Scientist: The target is a winged helix-turn-helix domain-containing protein from Candidatus Firestonebacteria, possibly just one domain of it: MIQEFLSSPGKIWTYLREHGESSVYKMKKDLSMTDSMLYIGIGWLAKEGKLDIRRDDGSLKVRLIQ

The starting nanobody, numbered sequentially along its chain, is: QVQLQESGGGLVQPGGSLRLSCAASGSVDFILVAGWYRQAPGKQREQVATIFADGDTRYADSVKGRFTISRDNAKNTVYLQMNSLKPEDTAVYYCNAFLFSSLRGLQESWGQGTQVTVSS

Colleague: All structures and effects on binding here are a prediction model's estimates, presumably reasonable but not measured.

Scientist: The first trial combines L32I in CDR1 with E108L in CDR3. What happens?

Colleague: Predicted binding is much weaker, so the starting design remains the baseline. There, Leu32 rests against target Pro9 and Trp44, while Glu108 touches target Trp13 and forms a salt bridge with target Arg17. The variant has no reliable pose. Leucine cannot supply that charge, and isoleucine branches closer to the backbone, so either could be responsible.

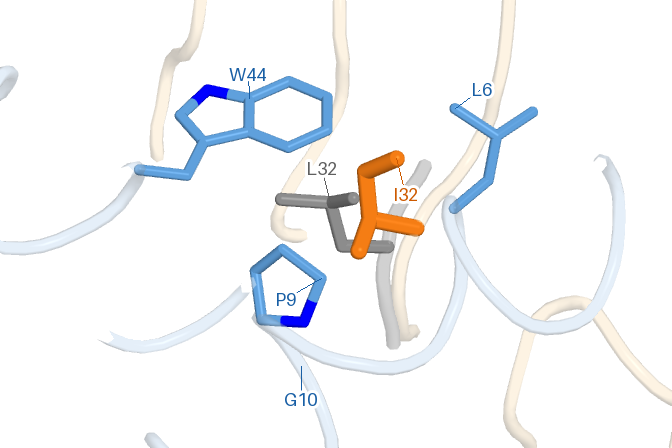
L32I near target Leu6, Pro9, Gly10 and Trp44, with the old side chain gray, the new one orange and the target's residues blue. Here and below, any dashes link polar atoms that lie close in one sampled model; some don't hold up in repeat predictions, and the text doesn't count them.

Scientist: How about F30L, L32R and V33L, all in CDR1?

Colleague: This variant is less likely to bind, by the model, and is set aside. The original residues form a hydrophobic patch, with Phe30 on target Leu6 and Trp44, and Val33 on target Gly10 and Trp13. The variant's placement is uncertain, but a charge at 32 and altered sizes on either side may disturb that patch.

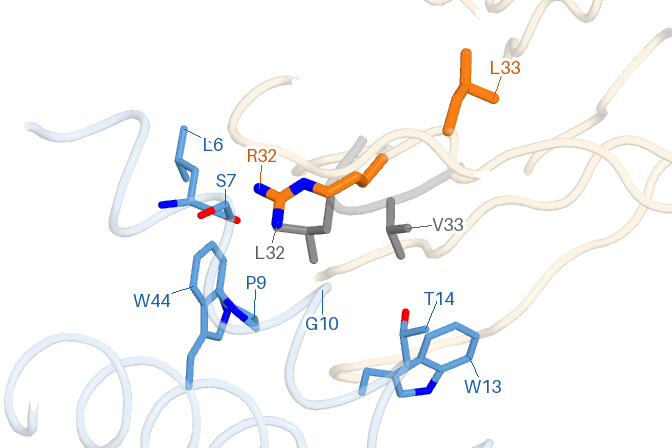
L32R and V33L laid onto the baseline pose, near target Pro9, Gly10, Trp13 and Trp44.

Scientist: What do G105L and L106M do in CDR3?

Colleague: Predicted binding is essentially unchanged, and the baseline stays. Position 105 only grazes target Glu48 with either residue. Met106, like leucine, lies against target Trp44, Leu45 and Glu48 and makes backbone hydrogen bonds to target Glu48 and Lys50. Elsewhere, Leu32 loses target Pro9 and Ala53 loses target Ser7, apparently at little cost.

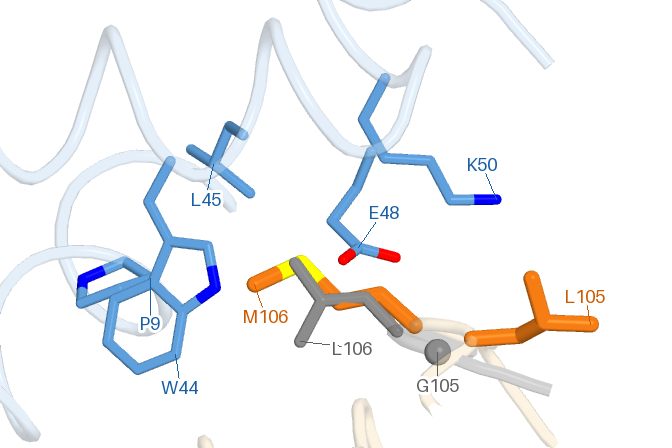
L106M and G105L beside target Trp44, Leu45, Glu48 and Lys50.

Scientist: And F52W in CDR2 with L106Q?

Colleague: The modelled interface improves, and this becomes the baseline. Trp52 keeps phenylalanine's packing on target Gly10, Lys11 and Thr14, adding hydrogen bonds to that glycine's backbone and to the threonine. Gln106 preserves leucine's contacts, and its amide may suit a spot bordered by charged residues. The same Pro9 and Ser7 contacts on the target disappear again. Neither substitution can take sole credit.

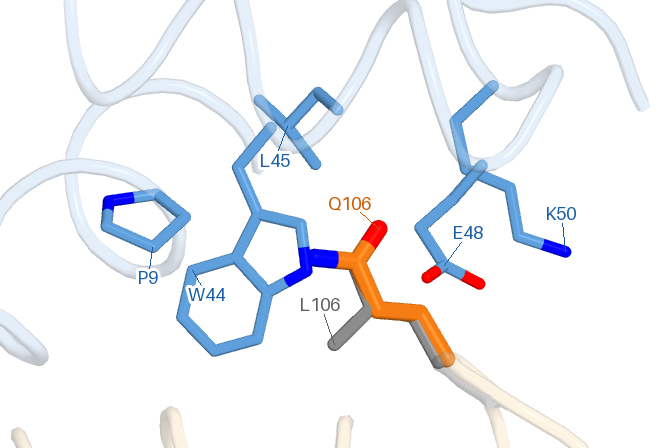
L106Q among target Trp44, Leu45, Glu48 and Lys50.

Scientist: Next come A53Y in CDR2 and E108D.

Colleague: That pair is predicted to bind better, and both are carried forward. Tyr53 touches target Leu6 as alanine does, but its ring can plausibly cover more surface. The shorter Asp108 stays on target Trp13 and gives up the salt bridge with target Arg17. That bridge therefore seems dispensable, though the contacts don't show which substitution brings the gain.

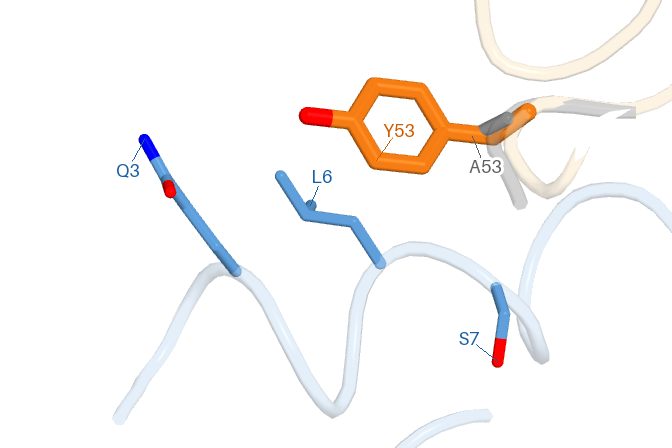
A53Y beside target Gln3, Leu6 and Ser7.

Scientist: What if L32E is paired with F98Q in CDR3?

Colleague: The result is expected to be a far weaker binder, so neither is kept. In the baseline, Leu32 contacts target Trp44 and Phe98 lies against target Trp13 and Leu45. The model cannot place the variant with confidence. Polar side chains probably cover this greasy surface poorly, and burying them means stripping away their water.

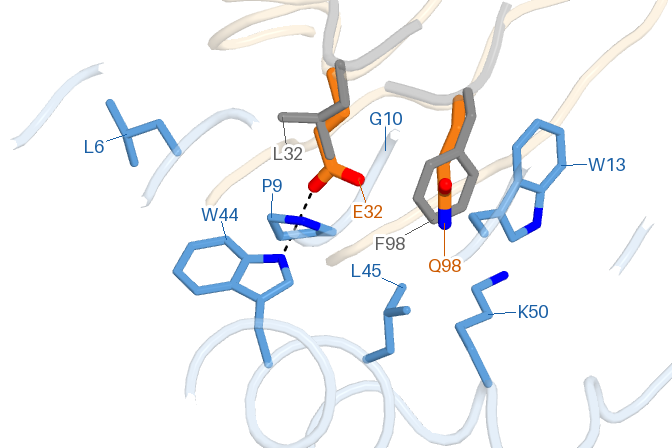
F98Q and L32E near target Pro9, Trp13, Trp44 and Leu45.

Scientist: Take V33T, R58L in CDR2, and D108S together.

Colleague: Predicted binding falls sharply, and the baseline holds. Thr33 still meets target Gly10 and Trp13, and Ser108 still touches that tryptophan. The visible loss is Arg58's salt bridge with target Glu18, as leucine makes no lasting contact. That is a likely contributor, although a hydroxyl at 33 or the missing charge at 108 could also matter.

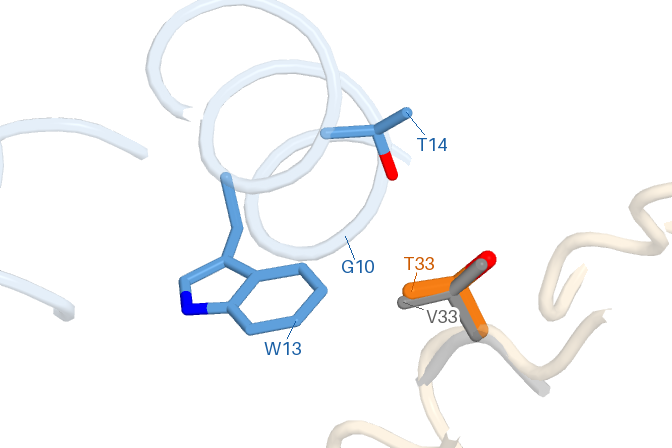
V33T beside target Gly10, Trp13 and Thr14.

Scientist: What does L32F do alone?

Colleague: It is predicted to bind worse, so leucine stays. Phe32 reaches target Pro9 as well as Trp44, but the binder's Phe100 loses its own contact with that tryptophan. The larger ring may crowd out its neighbour, so a contact gained locally can cost one elsewhere.

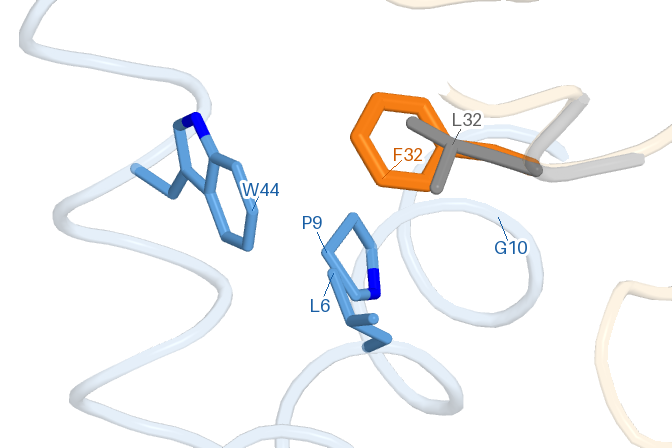
L32F near target Leu6, Pro9, Gly10 and Trp44.

Scientist: How does the design fare with Y53F, plus F100A and Q106E in CDR3?

Colleague: It is far less likely to bind, by the model, and all three are dropped. In the baseline, Tyr53 covers target Leu6, Phe100 covers target Trp44, and Gln106 now also hydrogen-bonds to that tryptophan's backbone. No dependable pose emerges for the variant. It loses a hydroxyl at 53, a ring at 100 and a side-chain hydrogen-bond donor at 106, and their effects can't be separated.

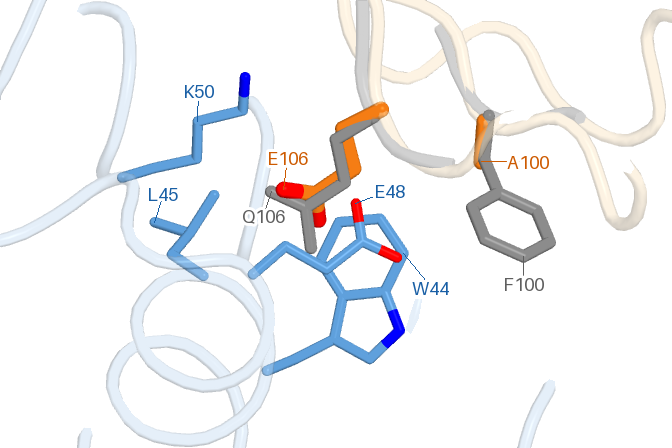
Q106E and F100A laid onto the baseline pose, near target Trp44, Leu45, Glu48 and Lys50.

Scientist: What about F30Y with W52R?

Colleague: The modelled interface deteriorates badly, with no trustworthy pose, so the baseline stands. Phe30 sits on target Leu6, and Trp52 spreads over target Gly10, Lys11 and Thr14. Arginine would replace that broad ring with a positive charge beside the lysine, a plausible problem. The new hydroxyl at 30 may contribute too.

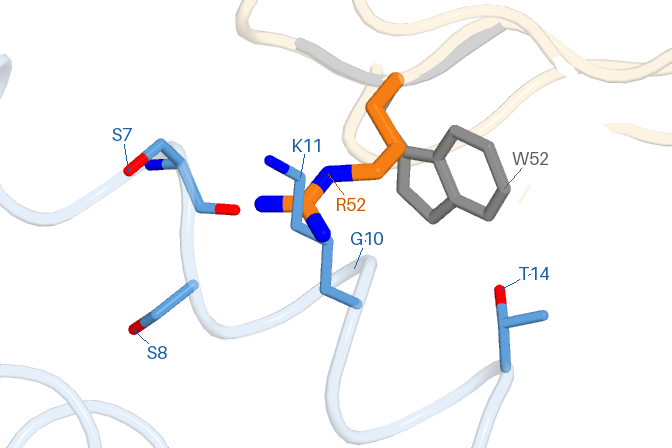
W52R laid onto the baseline pose, near target Gly10, Lys11 and Thr14.

Scientist: And Q106D by itself?

Colleague: The model sees about the same chance of binding, and glutamine is retained. Asp106 keeps the backbone hydrogen bonds to target Glu48 and Lys50 and hydrogen-bonds to target Trp44. It packs less widely and brings a like charge close to that glutamate. Meanwhile, Tyr53 picks up target Gln3 and Phe100 picks up target Glu48, which may offset those costs.

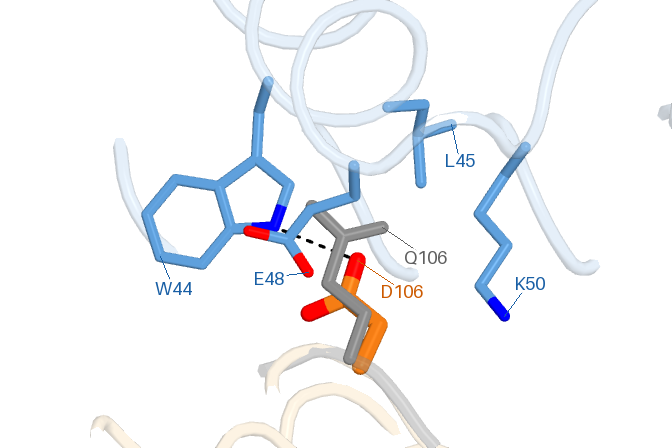
Q106D beside target Trp44, Leu45, Glu48 and Lys50.

Scientist: Suppose the substitutions are G105S and Q106K.

Colleague: Predicted binding is far weaker, and both are discarded. Gly105 hardly meets target Glu48, whereas Gln106 fits among target Trp44, Leu45, Glu48 and Lys50. The variant's pose is unresolved. Lysine might be attracted to the glutamate, but it could equally be repelled by the target's lysine, and serine may alter the loop. The cause remains open.

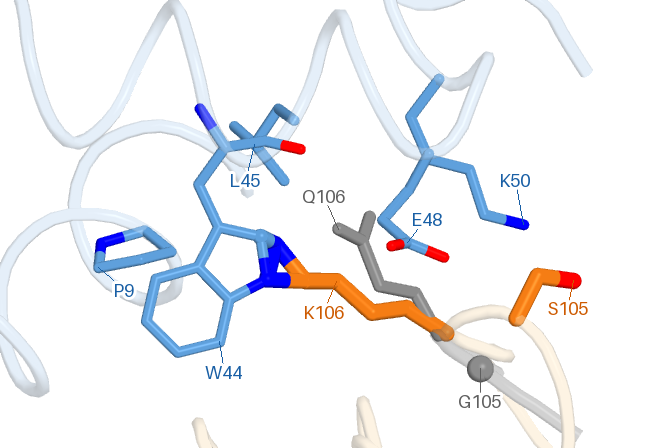
Q106K and G105S near target Trp44, Leu45, Glu48 and Lys50.

Scientist: What comes of F30R, Y53F and G105Y?

Colleague: They give what is expected to be a much weaker binder, leaving the baseline in place. Phe30 and Tyr53 both lean on target Leu6, which a charged arginine would probably suit poorly. Tyrosine at 105 also adds bulk near target Glu48. Without a credible pose, these are only possibilities.

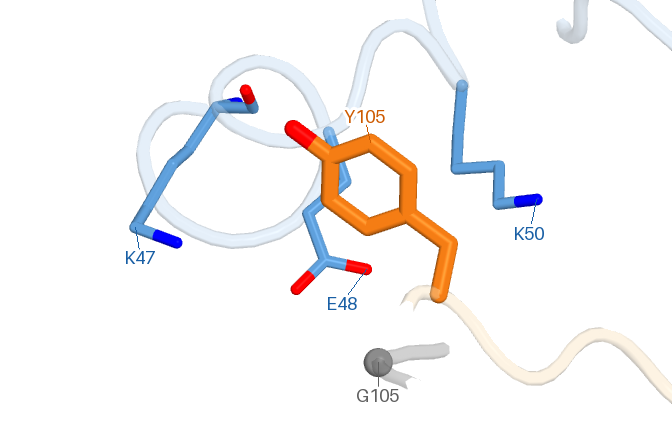
G105Y laid onto the baseline pose, near target Lys47, Glu48 and Lys50.

Scientist: How about F30W alone?

Colleague: The design is more likely to bind, by the model, and becomes the baseline. Phe30 touches only target Leu6 at this stage, while Trp30 reaches target Trp44 too. The gain belongs to this substitution, probably because the larger ring covers more hydrophobic surface.

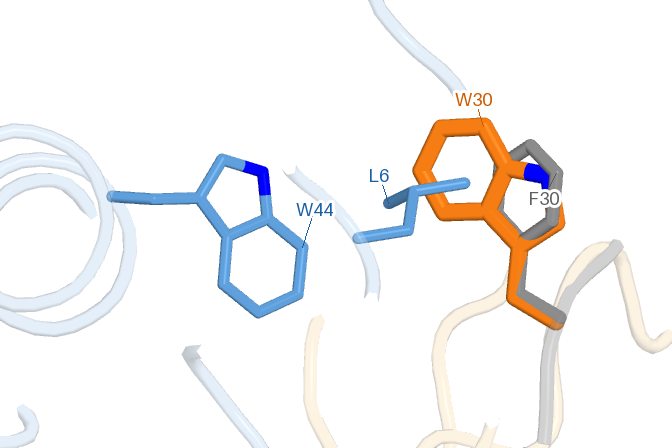
F30W beside target Leu6 and Trp44.

Scientist: Now L32D, R58L and F98Y?

Colleague: That combination is predicted to bind much worse and is not adopted. Baseline Leu32 touches target Trp44, Phe98 spans target Trp13, Trp44 and Leu45, and Arg58 pairs with target Glu18. The variant has no settled placement. It presumably suffers from polar groups on the hydrophobic patch, from losing the salt bridge, or from both.

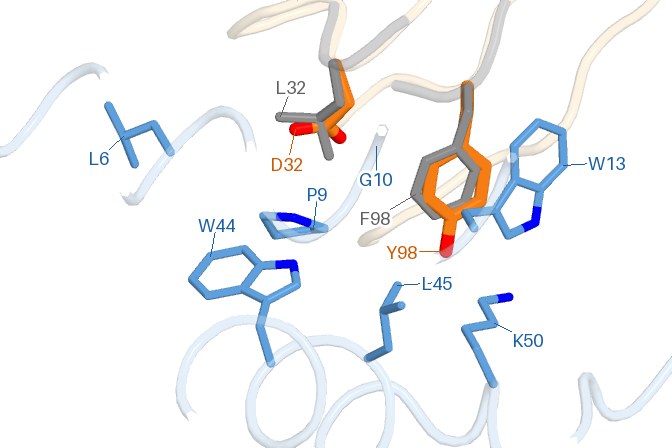
F98Y and L32D near target Pro9, Trp13, Trp44 and Leu45.

Scientist: What is the effect of F98M, F100S and G105H?

Colleague: The modelled interface deteriorates greatly, so the baseline is unchanged. Met98 keeps target Trp13 and Leu45 and reaches target Lys50, but leaves target Trp44. Ser100 trades packing on that tryptophan for a hydrogen bond to target Glu48, and His105 makes no stable contact. Gln106 also loses its hold on target Trp44 and Leu45. Uncovering the tryptophan seems to cost more than the new contacts repay.

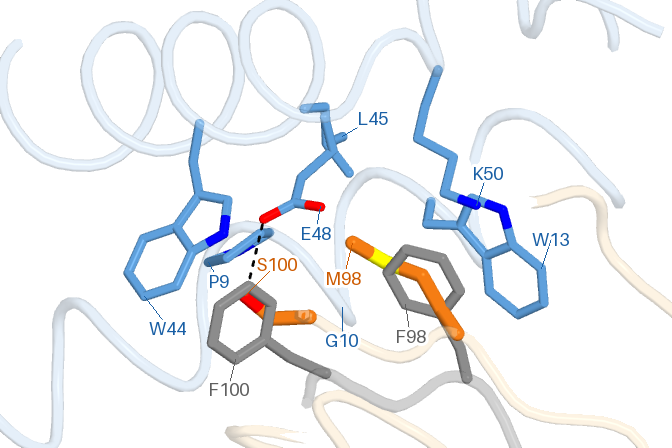
F98M and F100S near target Trp13, Trp44, Leu45, Glu48 and Lys50.

Scientist: And V28I and A34S in CDR1, with W52F?

Colleague: Predicted binding is stronger, and all three are kept. Positions 28 and 34 make no persistent target contact before or after. Phe52, the original residue, retains the packing on target Gly10, Lys11 and Thr14 but lacks tryptophan's hydrogen bond to the threonine. The contacts don't explain the gain, which might come from a subtle change in loop shape.

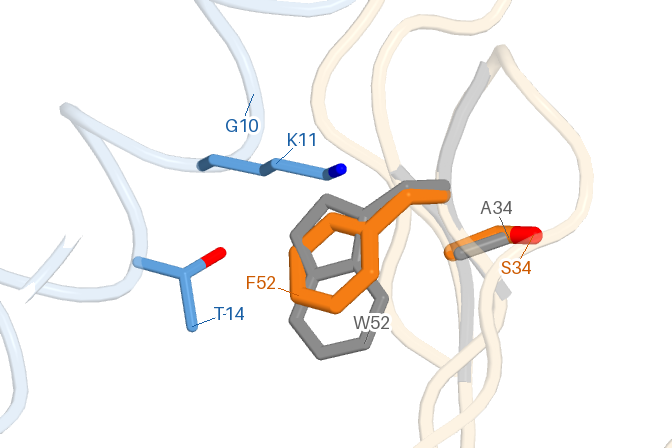
W52F and A34S near target Gly10, Lys11 and Thr14.

Scientist: Which design is best overall?

Colleague: This last one, carrying V28I, F30W, A34S, A53Y, L106Q and E108D. It is predicted to bind far better than the start, with a confidently modelled interface: QVQLQESGGGLVQPGGSLRLSCAASGSIDWILVSGWYRQAPGKQREQVATIFYDGDTRYADSVKGRFTISRDNAKNTVYLQMNSLKPEDTAVYYCNAFLFSSLRGQQDSWGQGTQVTVSS

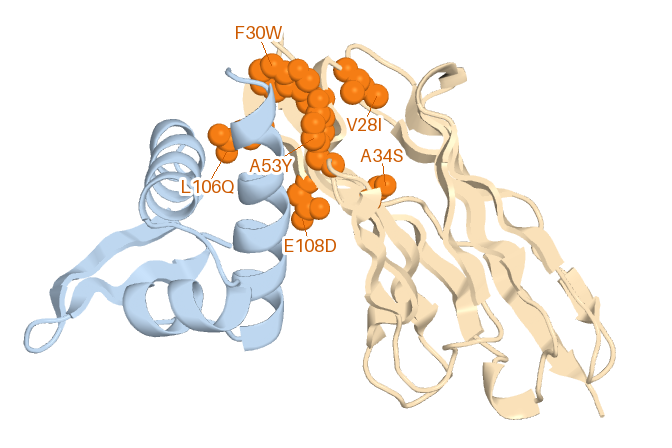
The final complex, with the target pale blue, the binder pale orange and side chains that differ from the start as orange spheres.

Scientist: So what does this target want from a binder?

Colleague: The predictions favor hydrophobic cover across its helices. Leu32 and Phe100 sit on target Trp44, Phe98 on target Trp13 and Leu45, and Val33 on target Gly10. Large aromatics suit target Leu6: Trp30, although its contact with target Trp44 is absent from the final model, and Tyr53, which there also hydrogen-bonds to target Gln3. Position 52 takes phenylalanine or tryptophan over target Gly10, Lys11 and Thr14.

Polar partners surround this core. Asp54 and Asp56 pair with target Lys11, and framework Tyr37 and CDR3 Asn96 hydrogen-bond to target Arg17, though none of these four is varied. Arg58 pairs with target Glu18, and Asp108 rests on target Trp13. Position 106 bonds through its backbone to target Glu48 and Lys50 and accepts several side chains, with glutamine also bonding to the backbone of target Trp44.

The predictions argue against phenylalanine at 32. With less certainty, because those substitutions come in groups, they also disfavor charges at 30, 32 or 52, removing Arg58 or the acid at 108, lysine or glutamate at 106, and smaller or more polar residues at 98 and 100.